A nanobody against an enterococcal EIIA component

A single leucine, set in a loop of the target, lay at the heart of this site, where the starting nanobody met both its side chain and its backbone. The target was the ascorbate-specific PTS system EIIA component from Enterococcus. All structures and outcomes here were computed rather than measured, so the effects on binding may be mistaken.

The target sequence was: MLKEQLIGQTMFVEAIDSWQEAIQMGARPLLEKGIIEESYVEAMIQNVLDNGNYIILLPKVAMPHARPEHGSNGIGMTFLHLKEPVMFPGEEPVEVLFTLSSDSPDGHLELIANLGELLSNEELYQKLFEVETEQALFDLIKE

The starting nanobody was: EVQLVESGGGVVQPGGSLRLSCVASRILAILLRAAWYRQTPGNQRDWLATINLGGRTNYADSVKGRFTVSRDNAKNTVYLQMNSLRPEDTALYYCRDQIIDYWGQGTLVTVSS

Predicted structure:
């Protein structure tokens, strides 16, 4: 369930200076809980540098992730909403980041499926950009 | 179970067209980022095209302009439209979910006179 994975792992900020800092901020709750290592954050940034905007799922929505062997110790997800977009390489504005961690290639299938269900709902997708609190996010996803 | 099933392969003459389909059978599994690959005997699988949830696409130079990837999210299906086919396009074509790293079984395309 998305709500259970996101409790206390949501962040709402006005703006951020760079896409690298956005990835770092989105990763912070997972770092603090030991779900990921610093090497996982470095891997997520390197993947954007090496592979372009592979993490962009929809306009303004990114899902930073890396392979588990690069420093994941478990399953986790965070939500970061930026009121002012940050620009990713390729002239891609991003306002919402769902940072994802899993400790195996198959360990996050349910999270990915639940996220895909949310993002495939056009009405819910559009409302994501309007949430300003954790409770507002949870009211939207109702899990 | 997650399953990716490719279809639409067959025998076609040079200059012809085929449309391949990749259906994900898991009800809650949306293809967040899907890719097409192809493989000839004795060689590595070659990346051809990628499409994300929003429909943004990328193509390998070897197929750009001839192949088009698209998707129908209501059917949880990704397509590969192949035009102006050449004998060199003869291969086993695979669909891959690039997020969870799952591969289909492949569908064979043969381009010959």
């Amino acid at each position: 369930m998305l709500k259970e994975q996101l409790i206390g792992q949501t962040m709402f900020v006005e703006a951020i200076d760079s896409w690298q800092e956005a990835i770092q901020m989105g990763a912070r709750p997972l770092l603090e809980k030991g779900i990921i290592e610093e090497s996982y954050v470095e891997a997520m940034i390197q993947n954007v540098l090496d592979n372009g905007n592979y993490i962009i799922l929809l306009p303004k929505v990114a899902m930073p992730h890396a392979r588990p062997e690069h420093g994941s110790n478990g399953i986790g997800m965070t939500f970061l909403h930026l009121k002012e977009p940050v620009m990713f390489p390729g002239e891609e504005p991003v306002e919402v980041l769902f940072t994802l961690s899993s400790d195996s290639p198959d360990g996050h299938l349910e999270l990915i499926a639940n996220l895909g269900e949310l993002l495939s709902n056009e009405e819910l997708y559009q409302k994501l950009f309007e949430v300003e609190t954790e409770q507002a996010l949870f009211d939207l996803i109702k899990e | 179970e997650v399953q990716l099933v490719e279809s639409g392969g067959g025998v076609v003459q040079p200059g012809g067209s085929l449309r391949l389909s990749c259906v994900a059978s898991r009800i809650l599994a949306i293809l967040l980022r899907a890719a097409w690959y192809r493989q000839t005997p004795g060689n590595q699988r070659d990346w051809l095209a990628t499409i994300n949830l929003g429909g943004r696409t990328n193509y390998a130079d070897s197929v750009k302009g001839r192949f088009t990837v698209s998707r129908d999210n209501a059917k949880n299906t990704v397509y590969l439209q192949m035009n102006s086919l050449r004998p060199e396009d003869t291969a086993l074509y695979y669909c891959r979910d690039q997020i969870i790293d799952y591969w289909g079984q492949g569908t064979l395309v043969t381009v010959s006179s």

Residues are numbered sequentially along each chain, without an antibody numbering scheme. That leucine was the target's Leu57, and the site ran from its loop across to a helical face spanning His108 to Ser120. A script chose the substitutions, each time altering the best sequence so far, which we will call the working design.

We began with the binder's leucine 32 to isoleucine, in CDR1. The leucine rested against the target's Leu57 and Ile112. This variant was predicted to bind far less tightly than the start. It had no reliable placement on the target, so we can only infer that branching next to the backbone fitted this hydrophobic spot badly.

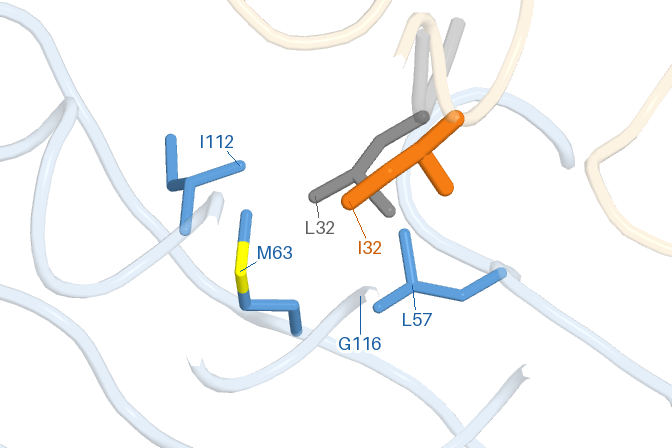
Leucine 32 to isoleucine near the target's Leu57, Met63 and Ile112, with the old side chain gray, the new one orange and target residues blue. These views use one predicted model apiece and draw its polar contacts as dashes; some don't hold up in repeat predictions, and the text doesn't count them.

Next came arginine 33 to tyrosine, glycine 54 to glutamine and isoleucine 100 to leucine, one in each CDR. The arginine lay against the target's Tyr54 and hydrogen-bonded to its backbone, the glycine paired backbone to backbone with the target's Leu57, and the isoleucine touched its Leu109. Checked in silico, the trio looked like a large downgrade. No dependable complex emerged, and the blame could not be divided.

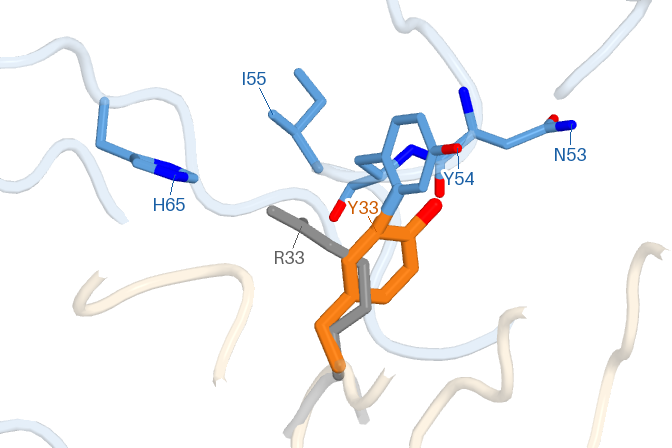
Arginine 33 to tyrosine, with the target's Asn53, Tyr54, Ile55 and His65.

Then we had leucine 53 to methionine, in CDR2, where the leucine nestled against the target's Leu58 and Leu119. The model suggested that this left affinity lower than before. The binding geometry became uncertain. Perhaps a compact leucine suited those neighbours better than a long, flexible chain.

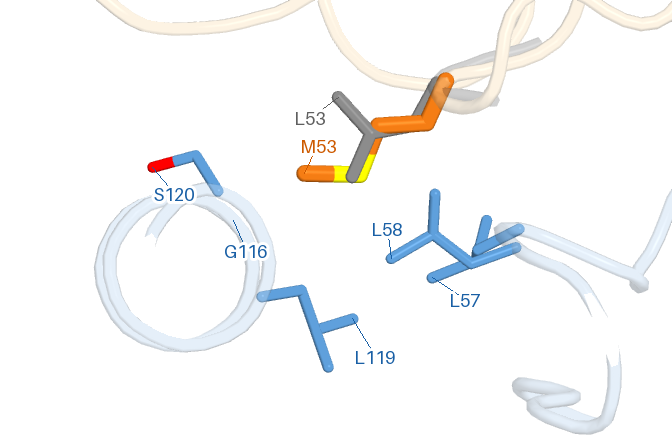
Leucine 53 to methionine, with the target's Leu57, Leu58, Leu119 and Ser120.

Leucine 32 to phenylalanine returned to the binder's contact with the target's Leu57 and Ile112. In the calculation, it appeared to compromise binding, and the nanobody found no convincing position. Isoleucine and phenylalanine are both hydrophobic, so the spot probably selected for leucine's shape too.

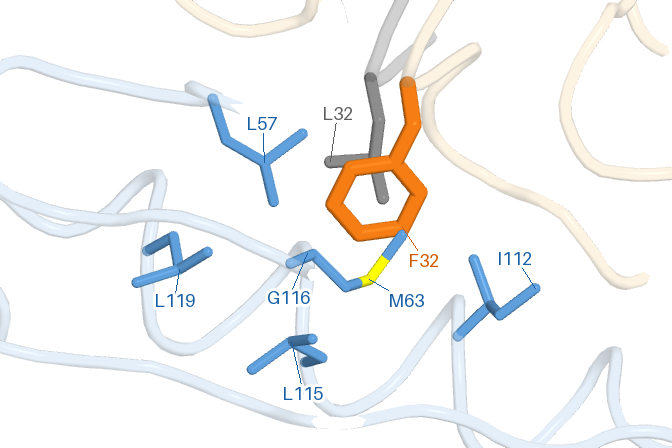
Leucine 32 to phenylalanine, with the target's Leu57, Met63, Ile112 and Leu115.

Alanine 29 to serine changed a CDR1 residue that had no lasting contact with the target. The predicted bottom line was binding essentially unaffected. The serine hydrogen-bonded to the backbone of the target's Ala113, but such a bond may only repay the cost of displacing water. We stayed with the starting sequence.

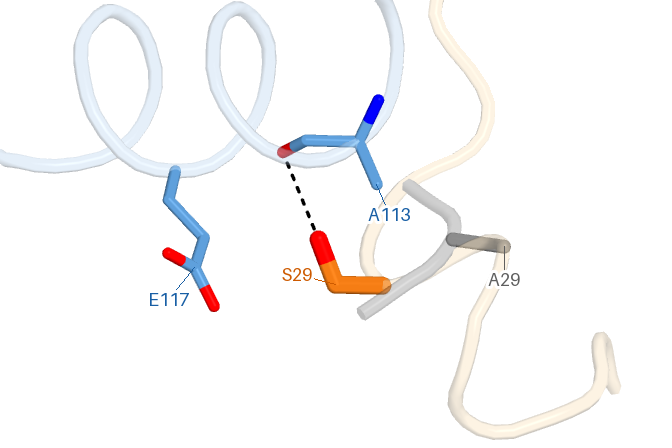
Alanine 29 to serine, with the target's Ala113 and Glu117.

Glutamine 98 to glutamate, in CDR3, also changed a residue without a steady partner on the target. From the model, it seemed to leave affinity higher. The glutamate made no steady contact either, so the contacts did not explain the gain. This became the working design.

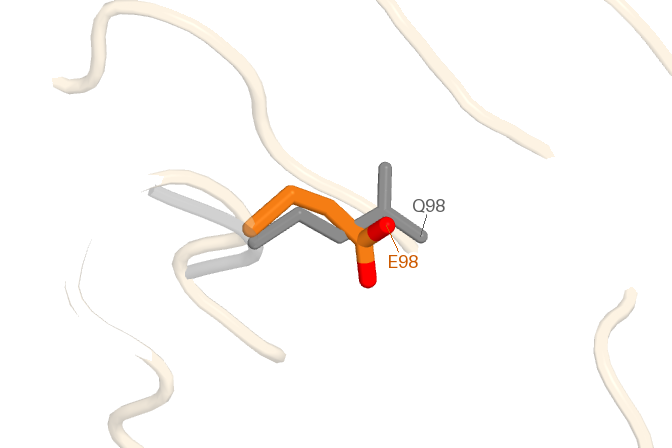
Glutamine 98 to glutamate, with no target residue close enough to be drawn.

Arginine 56 to leucine, in CDR2, replaced a residue that formed a salt bridge with the target's Glu92. The variant was expected to bind about as well as the working design. The leucine only grazed the target's Asn53 and Glu92, suggesting that the bridge had contributed little, as is common for charge pairs exposed to water. The arginine stayed.

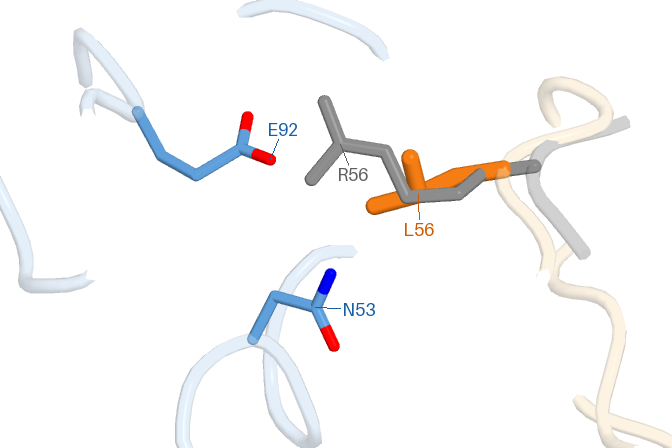
Arginine 56 to leucine, with the target's Asn53 and Glu92.

The next design combined alanine 29 to arginine, isoleucine 30 to histidine and leucine 53 to methionine. The alanine now brushed the target's Ala113, the isoleucine sat on its Gly116, and the leucine touched its Leu58 and Leu119 while pairing with the backbone of Leu57. In silico, the combination looked like a wash, and it was not kept. The new arginine formed a salt bridge with the target's Glu117, and the histidine spread over its Gly116, Glu117 and Ser120. The methionine held the leucine's contacts and also reached the target's Gly116 and Ser120. Given methionine's earlier showing alone, a gain in CDR1 may have offset a cost in CDR2.

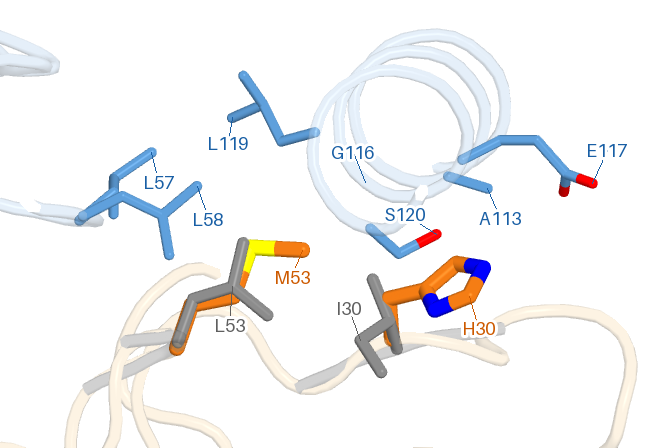
Leucine 53 to methionine and isoleucine 30 to histidine, with the target's Leu58, Gly116, Glu117, Leu119 and Ser120.

Isoleucine 99 to phenylalanine altered the CDR3 residue that leaned on the target's Met63 and Ile112. The model suggested affinity far lower than before. It offered no trustworthy complex, and the likely explanation was that the ring was too bulky for the space.

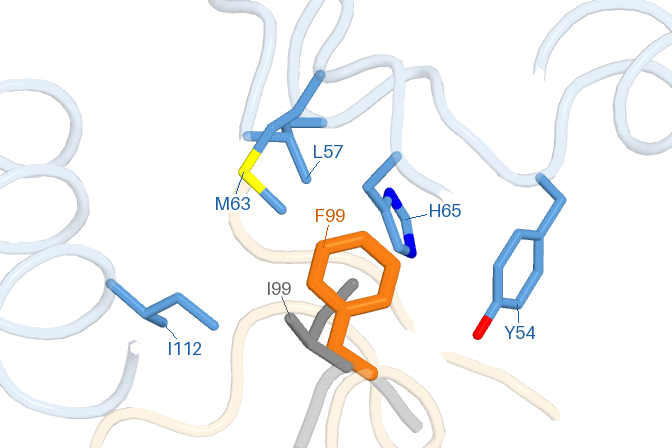
Isoleucine 99 to phenylalanine, with the target's Tyr54, Leu57, Met63, His65 and Ile112.

Alanine 29 to arginine and isoleucine 30 to histidine then came together with arginine 56 to leucine. The old residues, respectively, skimmed the target's Ala113, rested on its Gly116 and bridged to its Glu92. By the computation, this set appeared to boost binding, and it became the working design. The binder's Arg29 paired with the target's Glu117, while His30 covered the target's Gly116 and Glu117 and hydrogen-bonded to its Ser120. The binder's Leu56 settled against the target's Asn53, and its Asn52 regained contact with the target's Leu57. Leucine at 56 had been neutral alone, which pointed toward the CDR1 pair matching this polar stretch of helix, though neither member was isolated.

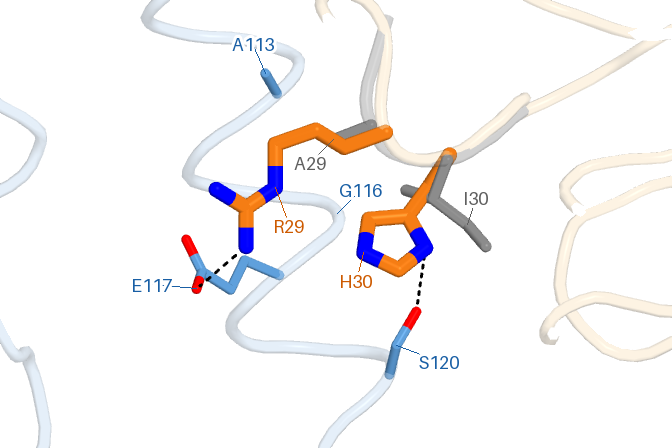
Isoleucine 30 to histidine and alanine 29 to arginine, with the target's Ala113, Gly116, Glu117 and Ser120.

Another design brought isoleucine 27 to phenylalanine, glycine 54 to alanine and arginine 96 to isoleucine. The isoleucine made glancing contact with the target's Ala113, the glycine bonded to the backbone of its Leu57, and the arginine sat near a like charge, the target's Arg67. The bottom line, as predicted, was much poorer binding, and there was no clear docking geometry. Both designs that replaced the binder's Gly54 fared badly, hinting that the backbone pairing left little room for a side chain, but each carried other substitutions.

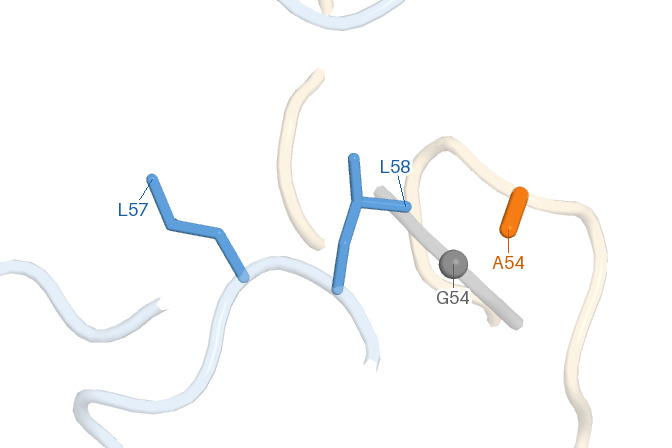
Glycine 54 to alanine, with the target's Leu57 and Leu58.

Isoleucine 100 to asparagine changed the CDR3 residue lying against the target's Leu109. It seemed to leave modelled affinity higher, and it joined the working design. The asparagine kept that contact and added a hydrogen bond to the target's His108, which also bonded to the backbone of the binder's Ile99. The binder's Tyr102 gained a hydrogen bond to the target's Asp106, and its Ile27 met the target's Leu109 as its Val2 let go. A small amide probably helped seat the whole loop against this partly polar patch.

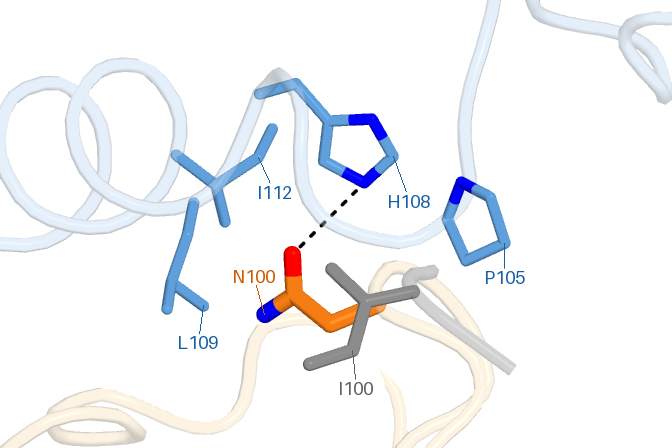
Isoleucine 100 to asparagine, with the target's Pro105, His108, Leu109 and Ile112.

Asparagine 52 to threonine, in CDR2, replaced a side chain that hydrogen-bonded to the backbone of the target's Ile56 and touched its Leu57. This variant was predicted to bind less tightly than the working design. The threonine bonded to the backbone of the target's Leu57 instead. The binder's His30 gained a hydrogen bond to the target's Glu117, but its Leu56 and Asn58 lost the target's Asn53, and its Ile99 lost the bond to His108. The shorter side chain may have shifted the nanobody's seating.

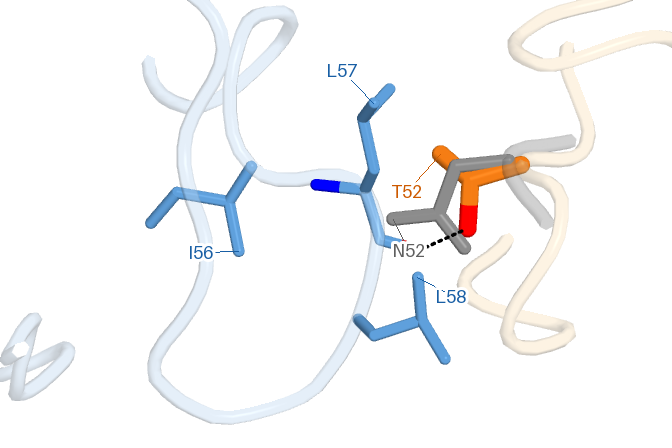
Asparagine 52 to threonine, with the target's Ile56, Leu57 and Leu58.

We then had arginine 29 to serine, histidine 30 to isoleucine and asparagine 100 to isoleucine. The old residues supplied the salt bridge to the target's Glu117 and the hydrogen bonds to its Ser120 and His108. Checked in silico, this looked like a major downgrade. All those links vanished: the serine hardly reached the target's Glu117, and the isoleucines merely rested on its Gly116 and Leu109. The binder's Arg33 and Ile99 also lost hydrogen bonds, to the target's His65 and His108 respectively. The polar contacts apparently mattered as a group, though their shares could not be separated here.

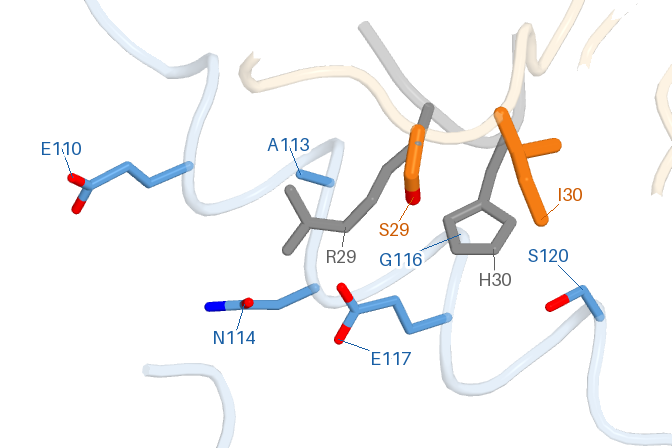
Histidine 30 to isoleucine and arginine 29 to serine, with the target's Ala113, Gly116, Glu117 and Ser120.

Isoleucine 99 to valine shortened the binder residue that touched the target's Met63 and Ile112 and bonded through its backbone to His108. The model suggested lower affinity than before. Valine kept both hydrophobic contacts but lost the hydrogen bond. With phenylalanine also disfavored, isoleucine seemed to be the size that filled the space and held the backbone in place.

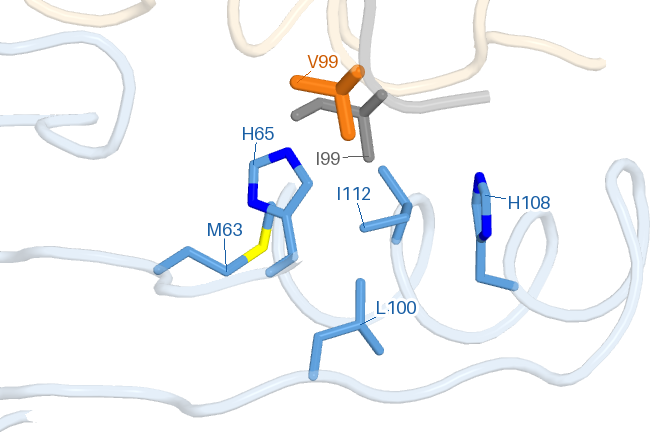
Isoleucine 99 to valine, with the target's Met63, His65, His108 and Ile112.

The best design overall therefore carried alanine 29 to arginine, isoleucine 30 to histidine, arginine 56 to leucine, glutamine 98 to glutamate and isoleucine 100 to asparagine. It was predicted to bind far better than the start, with moderate confidence in the modelled interface.

Its sequence was: EVQLVESGGGVVQPGGSLRLSCVASRILRHLLRAAWYRQTPGNQRDWLATINLGGLTNYADSVKGRFTVSRDNAKNTVYLQMNSLRPEDTALYYCRDEINDYWGQGTLVTVSS

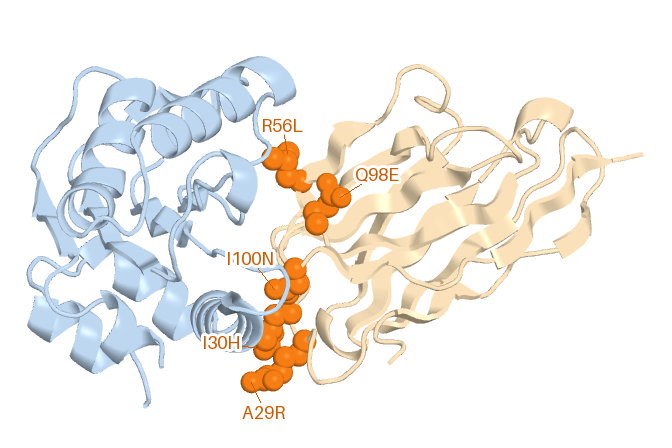
The whole final complex, with the target pale blue, the binder pale orange and the side chains that differ from the start as orange spheres.

What, then, did this target want? The predictions favored a closely fitted aliphatic core, with the binder's Leu32 and Ile99 against the target's Leu57, Met63 and Ile112, and its Leu53 against the target's Leu58 and Leu119. They favored keeping the binder's Asn52 on the backbone of the target's loop and, less certainly, its Gly54 and Arg33 there too.

Around that core, they favored polar partners: arginine at binder position 29 with histidine at 30 for the target's Glu117 and Ser120, and asparagine at 100 for its His108. Glutamate at binder position 98 was preferred for reasons unseen, while position 56 accepted arginine or leucine. The moves they argued against were aromatic rings at 32 or 99, even small changes of shape in the core, and stripping away the polar contacts along the helical face.